Edits to a minibinder against a Bacteroidales acetyltransferase

The binder covers a helical stretch of a GNAT family N-acetyltransferase from Bacteroidales, together with neighboring strands and loops. This surface has exposed phenylalanine and proline side chains, with polar and acidic groups around them. All structures and binding outcomes here are computed, and none comes from an experiment.

Target sequence: MIRDLQEKDIPRILDIWLDSNLEAHHFISDGFWFKNLPFVETTLPQSEVYVCLFHDSIVGFIGLSDDFIEGLFVASEYRSQGIGKQLLDYVKQEHHTLKLNVYIKNMRAVDFYKRNGFHINTNFIDEQTGENNHEMIWSKRQVL

Starting binder, 63 residues in three helices: SPRFEIPQWFLGFLKRLAKRDPEKAKKLYEGIEEVVREANENPDADEEYLRRKMREVFKEYNR

Each variant is built on the best design so far, called the parent, and compared with it. Edited residues always belong to the binder.

1. Lysine goes in place of Arg20, a first-helix residue that forms a salt bridge with target Asp66 and a hydrogen bond to the backbone of target Gln46. The edit is predicted to be harmless but brings no gain, so the parent stays. Lys20 makes no lasting target contact, which suggests that these links contribute little.

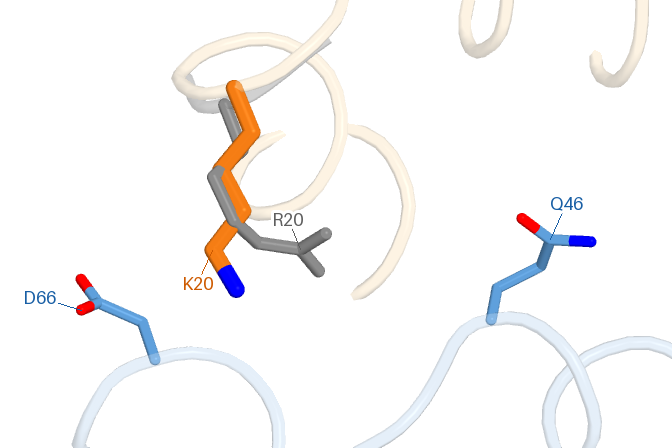
Lysine in place of Arg20 near target Gln46 and Asp66, with the old side chain gray, the new one orange and target residues blue. The close-ups each come from a single predicted structure, whose polar contacts are dashed; a bond that most other predictions lack is treated as absent in the text.

2. This variant has isoleucine in place of Lys24 (second helix) and leucine in place of Glu47 (third helix). Lys24 hydrogen-bonds to target Gln46, and Glu47 lies against target Lys35. Predicted affinity is higher, and both edits are carried forward. Ile24 rests on Gln46, while Leu47 covers target Phe34 as well as Lys35. Added nonpolar contact may be the reason, though neither edit is tested alone.

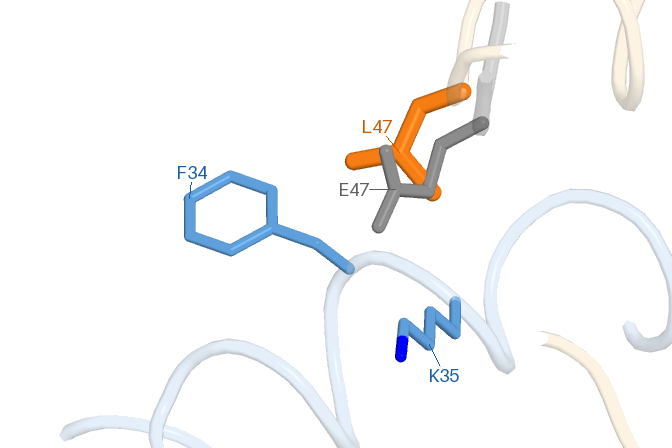
Leucine in place of Glu47, with target Phe34 and Lys35.

3. Tyrosine in place of Phe10 accompanies lysine in place of Arg20. Phe10, in the first helix, sits against target Phe39 and Thr43, and Arg20 bonds to the target's Gln46 backbone. Predicted affinity is about the same, and neither edit is kept. Tyr10 retains the ring contacts and adds a hydrogen bond to target Thr42, while Lys20 loses touch with the target. The effects may be small or may cancel.

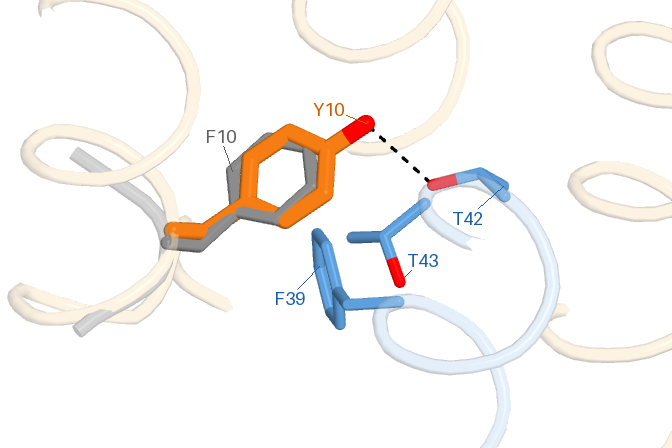
Tyrosine in place of Phe10, with target Phe39, Thr42 and Thr43.

4. The edits are tryptophan in place of Phe10 and alanine in place of Arg16, both in the first helix. Phe10 contacts target Phe39 and Thr43; Arg16 lies along target Ser65 and Phe68 and forms a salt bridge with Glu70. The result is a large predicted loss, and the parent stands. No reliable bound arrangement emerges. The larger ring may not fit, and alanine cannot make the salt bridge, so either edit could be responsible.

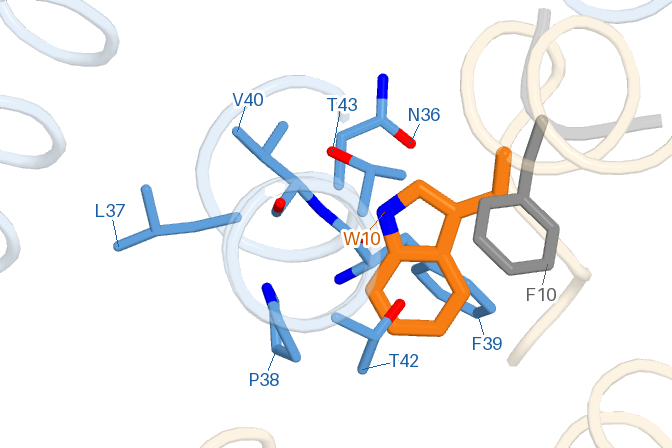
Tryptophan in place of Phe10, overlaid on the parent's pose, with target Asn36 through Val40, Thr42 and Thr43.

5. Tyrosine goes in place of Phe4, a loop residue with no regular target contact, and asparagine in place of Trp9, whose first-helix ring spans target Asn36, Phe39, Val40 and Thr43. The pair is expected to hurt and is dropped. Tyr4 reaches target Lys35, but Asn9 only grazes target Asn36 and Glu70. Loss of the broad ring surface is the likelier cause.

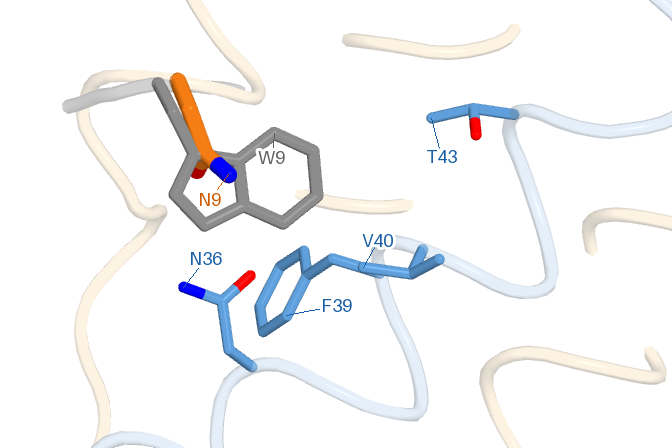
Asparagine in place of Trp9, with target Asn36, Phe39, Val40 and Thr43.

6. Lysine stands in place of both Arg3 and Arg51. The backbone of loop residue Arg3 bonds to target Lys35, while Arg51, in the third helix, touches target Pro38 and pairs with Glu41. The variant is predicted to be harmful and is set aside. Both lysines preserve these interactions, so the local contacts do not explain the result. Elsewhere, binder Phe10 and Phe13 lose contact with target Thr43 and Glu70, respectively, hinting at a shifted fit.

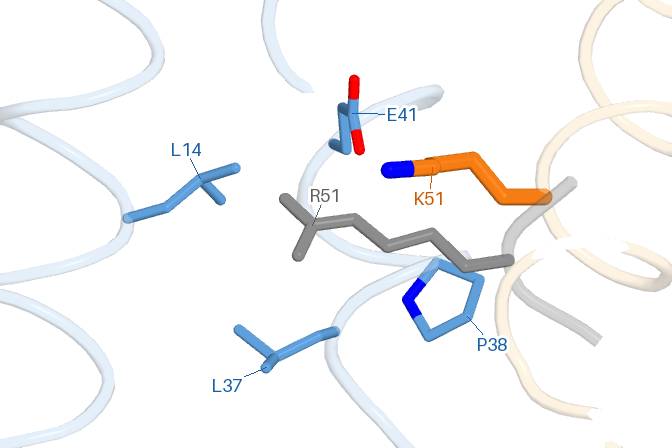
Lysine in place of Arg51, with target Leu14, Leu37, Pro38 and Glu41.

7. The single edit is tryptophan in place of Phe13, a first-helix residue touching target Thr43 and Glu70. It gives a predicted gain, and Trp13 enters the parent. The larger ring keeps both contacts, extends to target Gln46 and hydrogen-bonds to target Ser47. An indole offers both a broad face and an NH donor, which probably suits this polar patch.

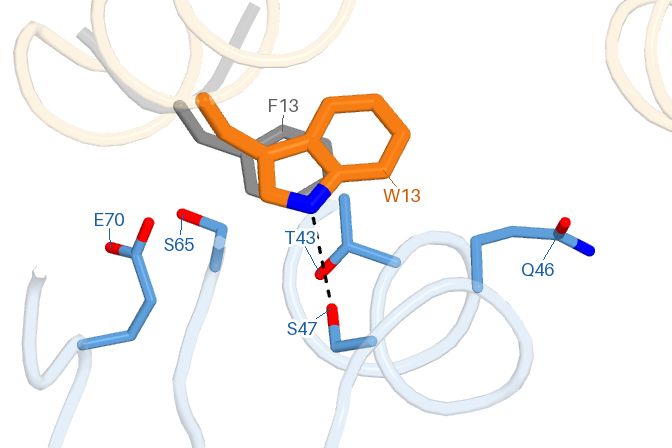
Tryptophan in place of Phe13, with target Thr43, Gln46, Ser47, Ser65 and Glu70.

8. Tyrosine is tried alone in place of Phe10, which still lies against target Phe39 and Thr43. Predicted affinity is lower, so phenylalanine stays. Tyr10 again bonds to target Thr42, but binder Trp9 loses its hydrogen bond to target Asn36. Since tyrosine was tolerated in variant 3, its cost may depend on context, such as the bulkier Trp13 now one helical turn away.

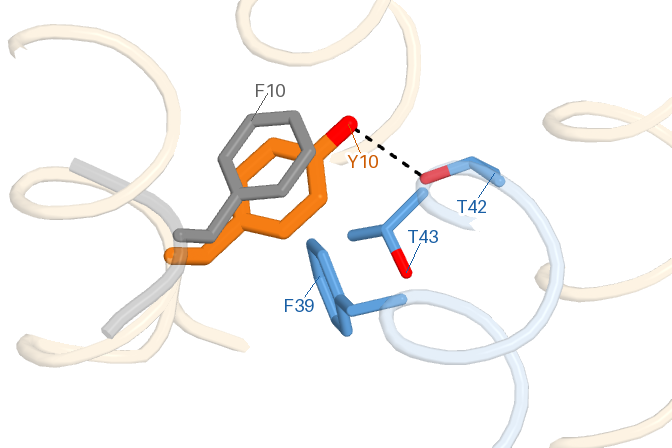
Tyrosine in place of Phe10, beside target Phe39, Thr42 and Thr43.

9. This variant carries phenylalanine in place of Trp9 and proline in place of Leu47. Trp9 bonds to target Asn36 and covers Phe39, Val40 and Thr43; Leu47 covers target Phe34 and Lys35. The edits are expected to hurt badly and are discarded. The binder has no dependable modelled position on the target. Phenylalanine lacks the indole donor and proline can distort a helix, but their effects cannot be separated.

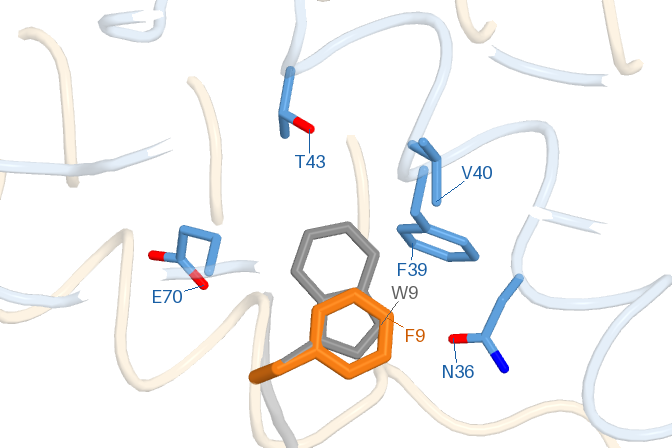
Phenylalanine in place of Trp9, overlaid on the parent's pose, with target Asn36, Phe39, Val40, Thr43 and Glu70.

10. Arginine goes in place of Glu5, a loop residue hydrogen-bonded to target Gln128. Predicted affinity is essentially unchanged, and Glu5 remains. Arg5 leans on Gln128 without the bond, suggesting that neither that bond nor the sign of the charge matters much here.

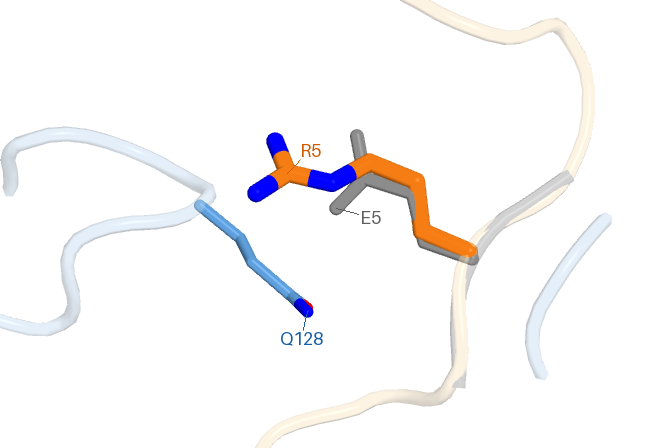
Arginine in place of Glu5, with target Gln128.

11. The third helix receives valine in place of Leu50, which touches target Pro38, and isoleucine in place of Phe58, which touches target Thr42 and Gln46. The pair is predicted to be harmless, without improving on the parent. Val50 falls short of the target, and Ile58 keeps only Thr42. New contacts, including binder Ile32 against target Phe39, may compensate.

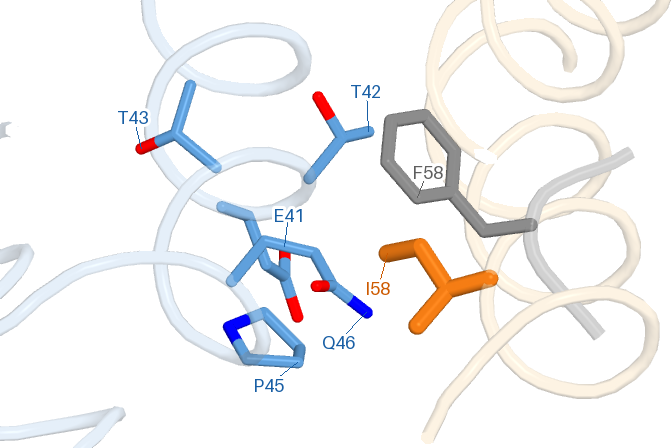
Isoleucine in place of Phe58, with target Glu41, Thr42, Thr43, Pro45 and Gln46.

12. Asparagine in place of Arg20 is combined with glutamate in place of Leu47. Arg20 pairs with target Asp66, and Leu47 rests on target Phe34 and Lys35. A predicted loss follows, and the parent is retained. Asn20 scarcely reaches Asp66, while Glu47 contacts target Pro38 instead of Phe34 and Lys35. Because losing the Asp66 bridge cost nothing evident in variant 1, position 47 is the stronger suspect.

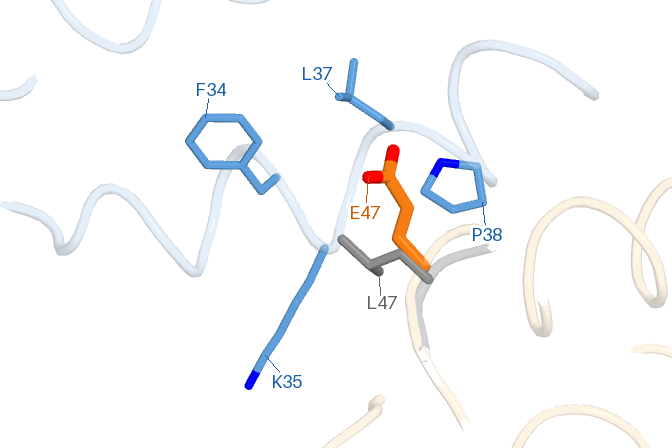
Glutamate in place of Leu47, with target Phe34, Lys35, Leu37 and Pro38.

13. Valine goes in place of Leu47, which contacts target Phe34 and Lys35, and arginine in place of Phe58, which contacts target Thr42 and Gln46. The edits are expected neither to help nor to hurt, and are not adopted. Val47 keeps leucine's partners and adds target Pro38. Arg58 forms a salt bridge with target Glu41 and a hydrogen bond to Thr42, perhaps offsetting the lost ring.

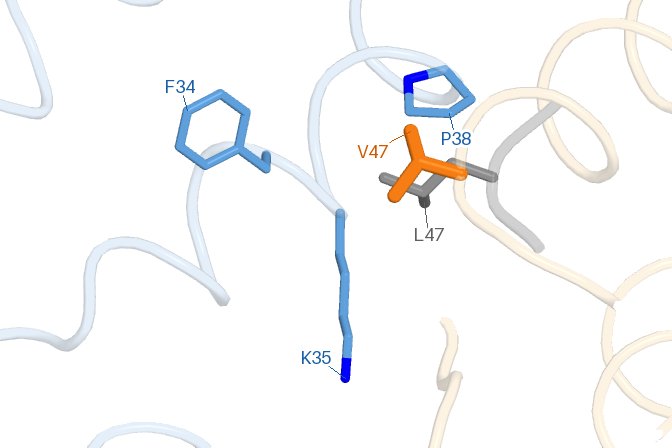
Valine in place of Leu47, with target Phe34, Lys35 and Pro38.

14. The edits are asparagine in place of Gln8, early in the first helix, and alanine in place of Asn62, in the terminal loop. Gln8 touches target Gln128 and bonds to it through the backbone; Asn62 touches and hydrogen-bonds to target Gln46. Together they are predicted to be helpful, and both join the parent. Asn8 keeps the same interactions, and Ala62 stays against Gln46 without the bond. These contacts do not account for the gain.

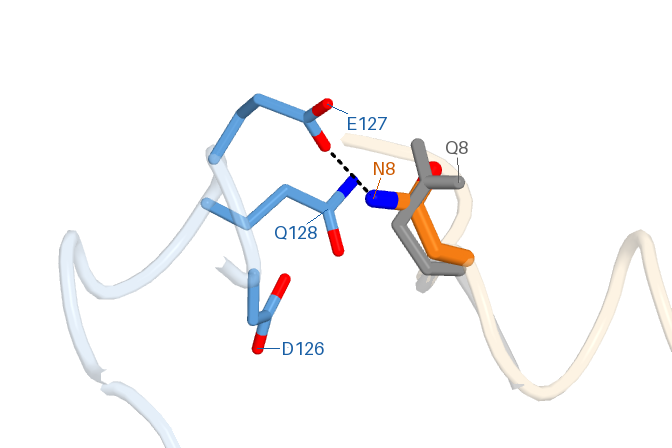
Asparagine in place of Gln8, with target Asp126, Glu127 and Gln128.

15. Tyrosine stands in place of both Phe10, which contacts target Phe39 and Thr43, and Ile32, a second-helix residue that just brushes Phe39. Predicted affinity is much lower, so both edits are dropped. Tyr32 presses on and bonds to target Thr42, while Tyr10 keeps only Phe39. The enlarged side chains may crowd each other over the target helix.

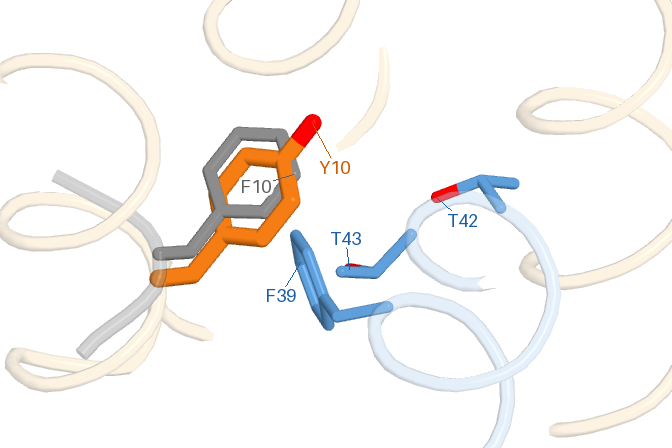
Tyrosine in place of Phe10, shown with target Phe39, Thr42 and Thr43.

16. The opening loop takes valine in place of Glu5 and threonine in place of Ile6. Glu5 bonds to target Gln128; Ile6 bonds to it through the backbone and rests on target Phe39. The variant is predicted to be harmful, and the parent holds. Val5 makes only glancing contact, while Thr6 keeps both interactions. Since the Glu5 bond was dispensable in variant 10, a smaller, more polar side chain against Phe39 may be the cause.

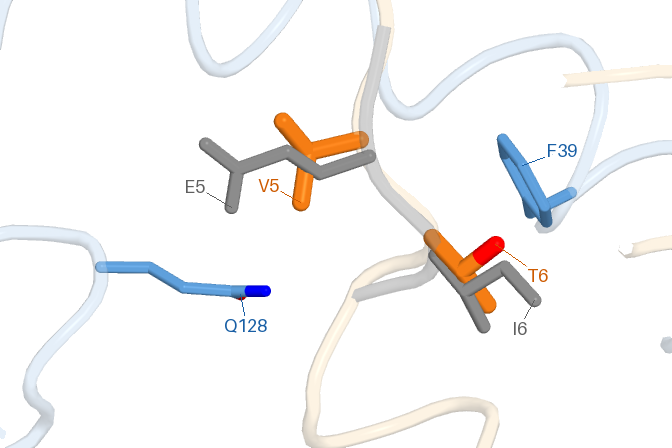
Threonine in place of Ile6 and valine in place of Glu5, with target Phe39 and Gln128.

17. Glutamate goes in place of Asn8, which touches target Gln128 and bonds to it through the backbone, and glutamine in place of Leu47, which covers target Phe34 and Lys35. There is a predicted loss, and neither edit is kept. Glu8 retains its contacts but comes close to the like charge of target Glu127. Gln47 trades leucine's packing for contact with target Pro38 and a bond to the Phe34 backbone. Repulsion and lost nonpolar contact could both contribute.

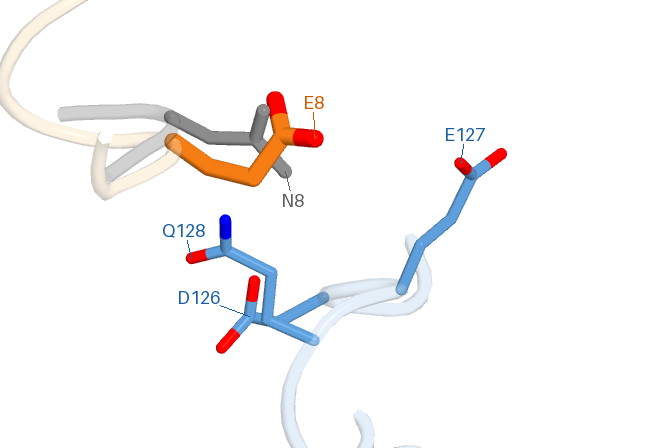
Glutamate in place of Asn8, with target Asp126, Glu127 and Gln128.

18. Lysine is again put in place of Arg20, which forms a salt bridge with target Asp66. Predicted affinity is about level, and arginine stays. Here Lys20 keeps the bridge. The similar outcome with and without it suggests that this position is peripheral.

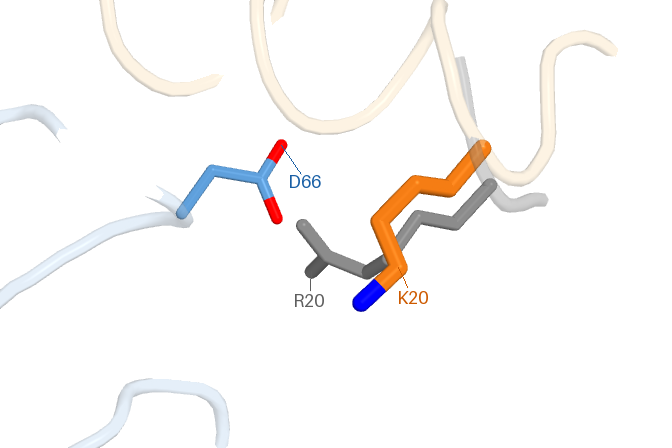
Lysine in place of Arg20, with target Asp66.

The best design overall is variant 14, which differs from the start at Asn8, Trp13, Ile24, Leu47 and Ala62. Its predicted affinity is much higher than that of the start, and its interface is modelled with confidence.

Final binder: SPRFEIPNWFLGWLKRLAKRDPEIAKKLYEGIEEVVREANENPDADLEYLRRKMREVFKEYAR

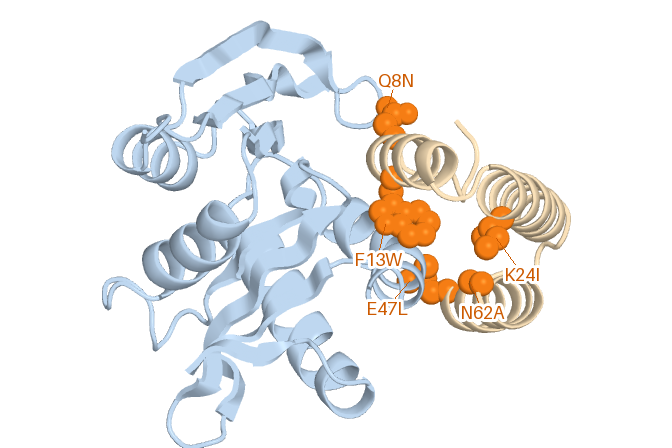
The final complex, with the target pale blue, the binder pale orange and side chains that differ from the start as orange spheres.

The predictions favor a binder that covers target Phe39 and Thr43 with nonpolar side chains: isoleucine at binder position 6, tryptophan at 9 and phenylalanine at 10. Tryptophan at 13, reaching target Gln46 and Ser47, is the only predicted gain traced to a single edit. Binder position 47 appears to need an aliphatic residue, leucine or possibly valine, against target Phe34 and Lys35. Binder Arg16 and Arg51 pair with target Glu70 and Glu41 and are worth retaining, though each is changed only alongside another edit. Asn8 and Ala62 are favored as a pair, while binder positions 5, 20, 50 and 58 allow some variation.

The predictions argue against enlarging binder Phe10, particularly with Trp13 or Tyr32 present. Mostly on the evidence of paired edits, they also disfavor shrinking Trp9, a polar residue at 6, a polar residue or proline at 47, and an acid at 8 beside target Glu127. An added hydrogen bond to target Thr42 is not enough to raise predicted affinity.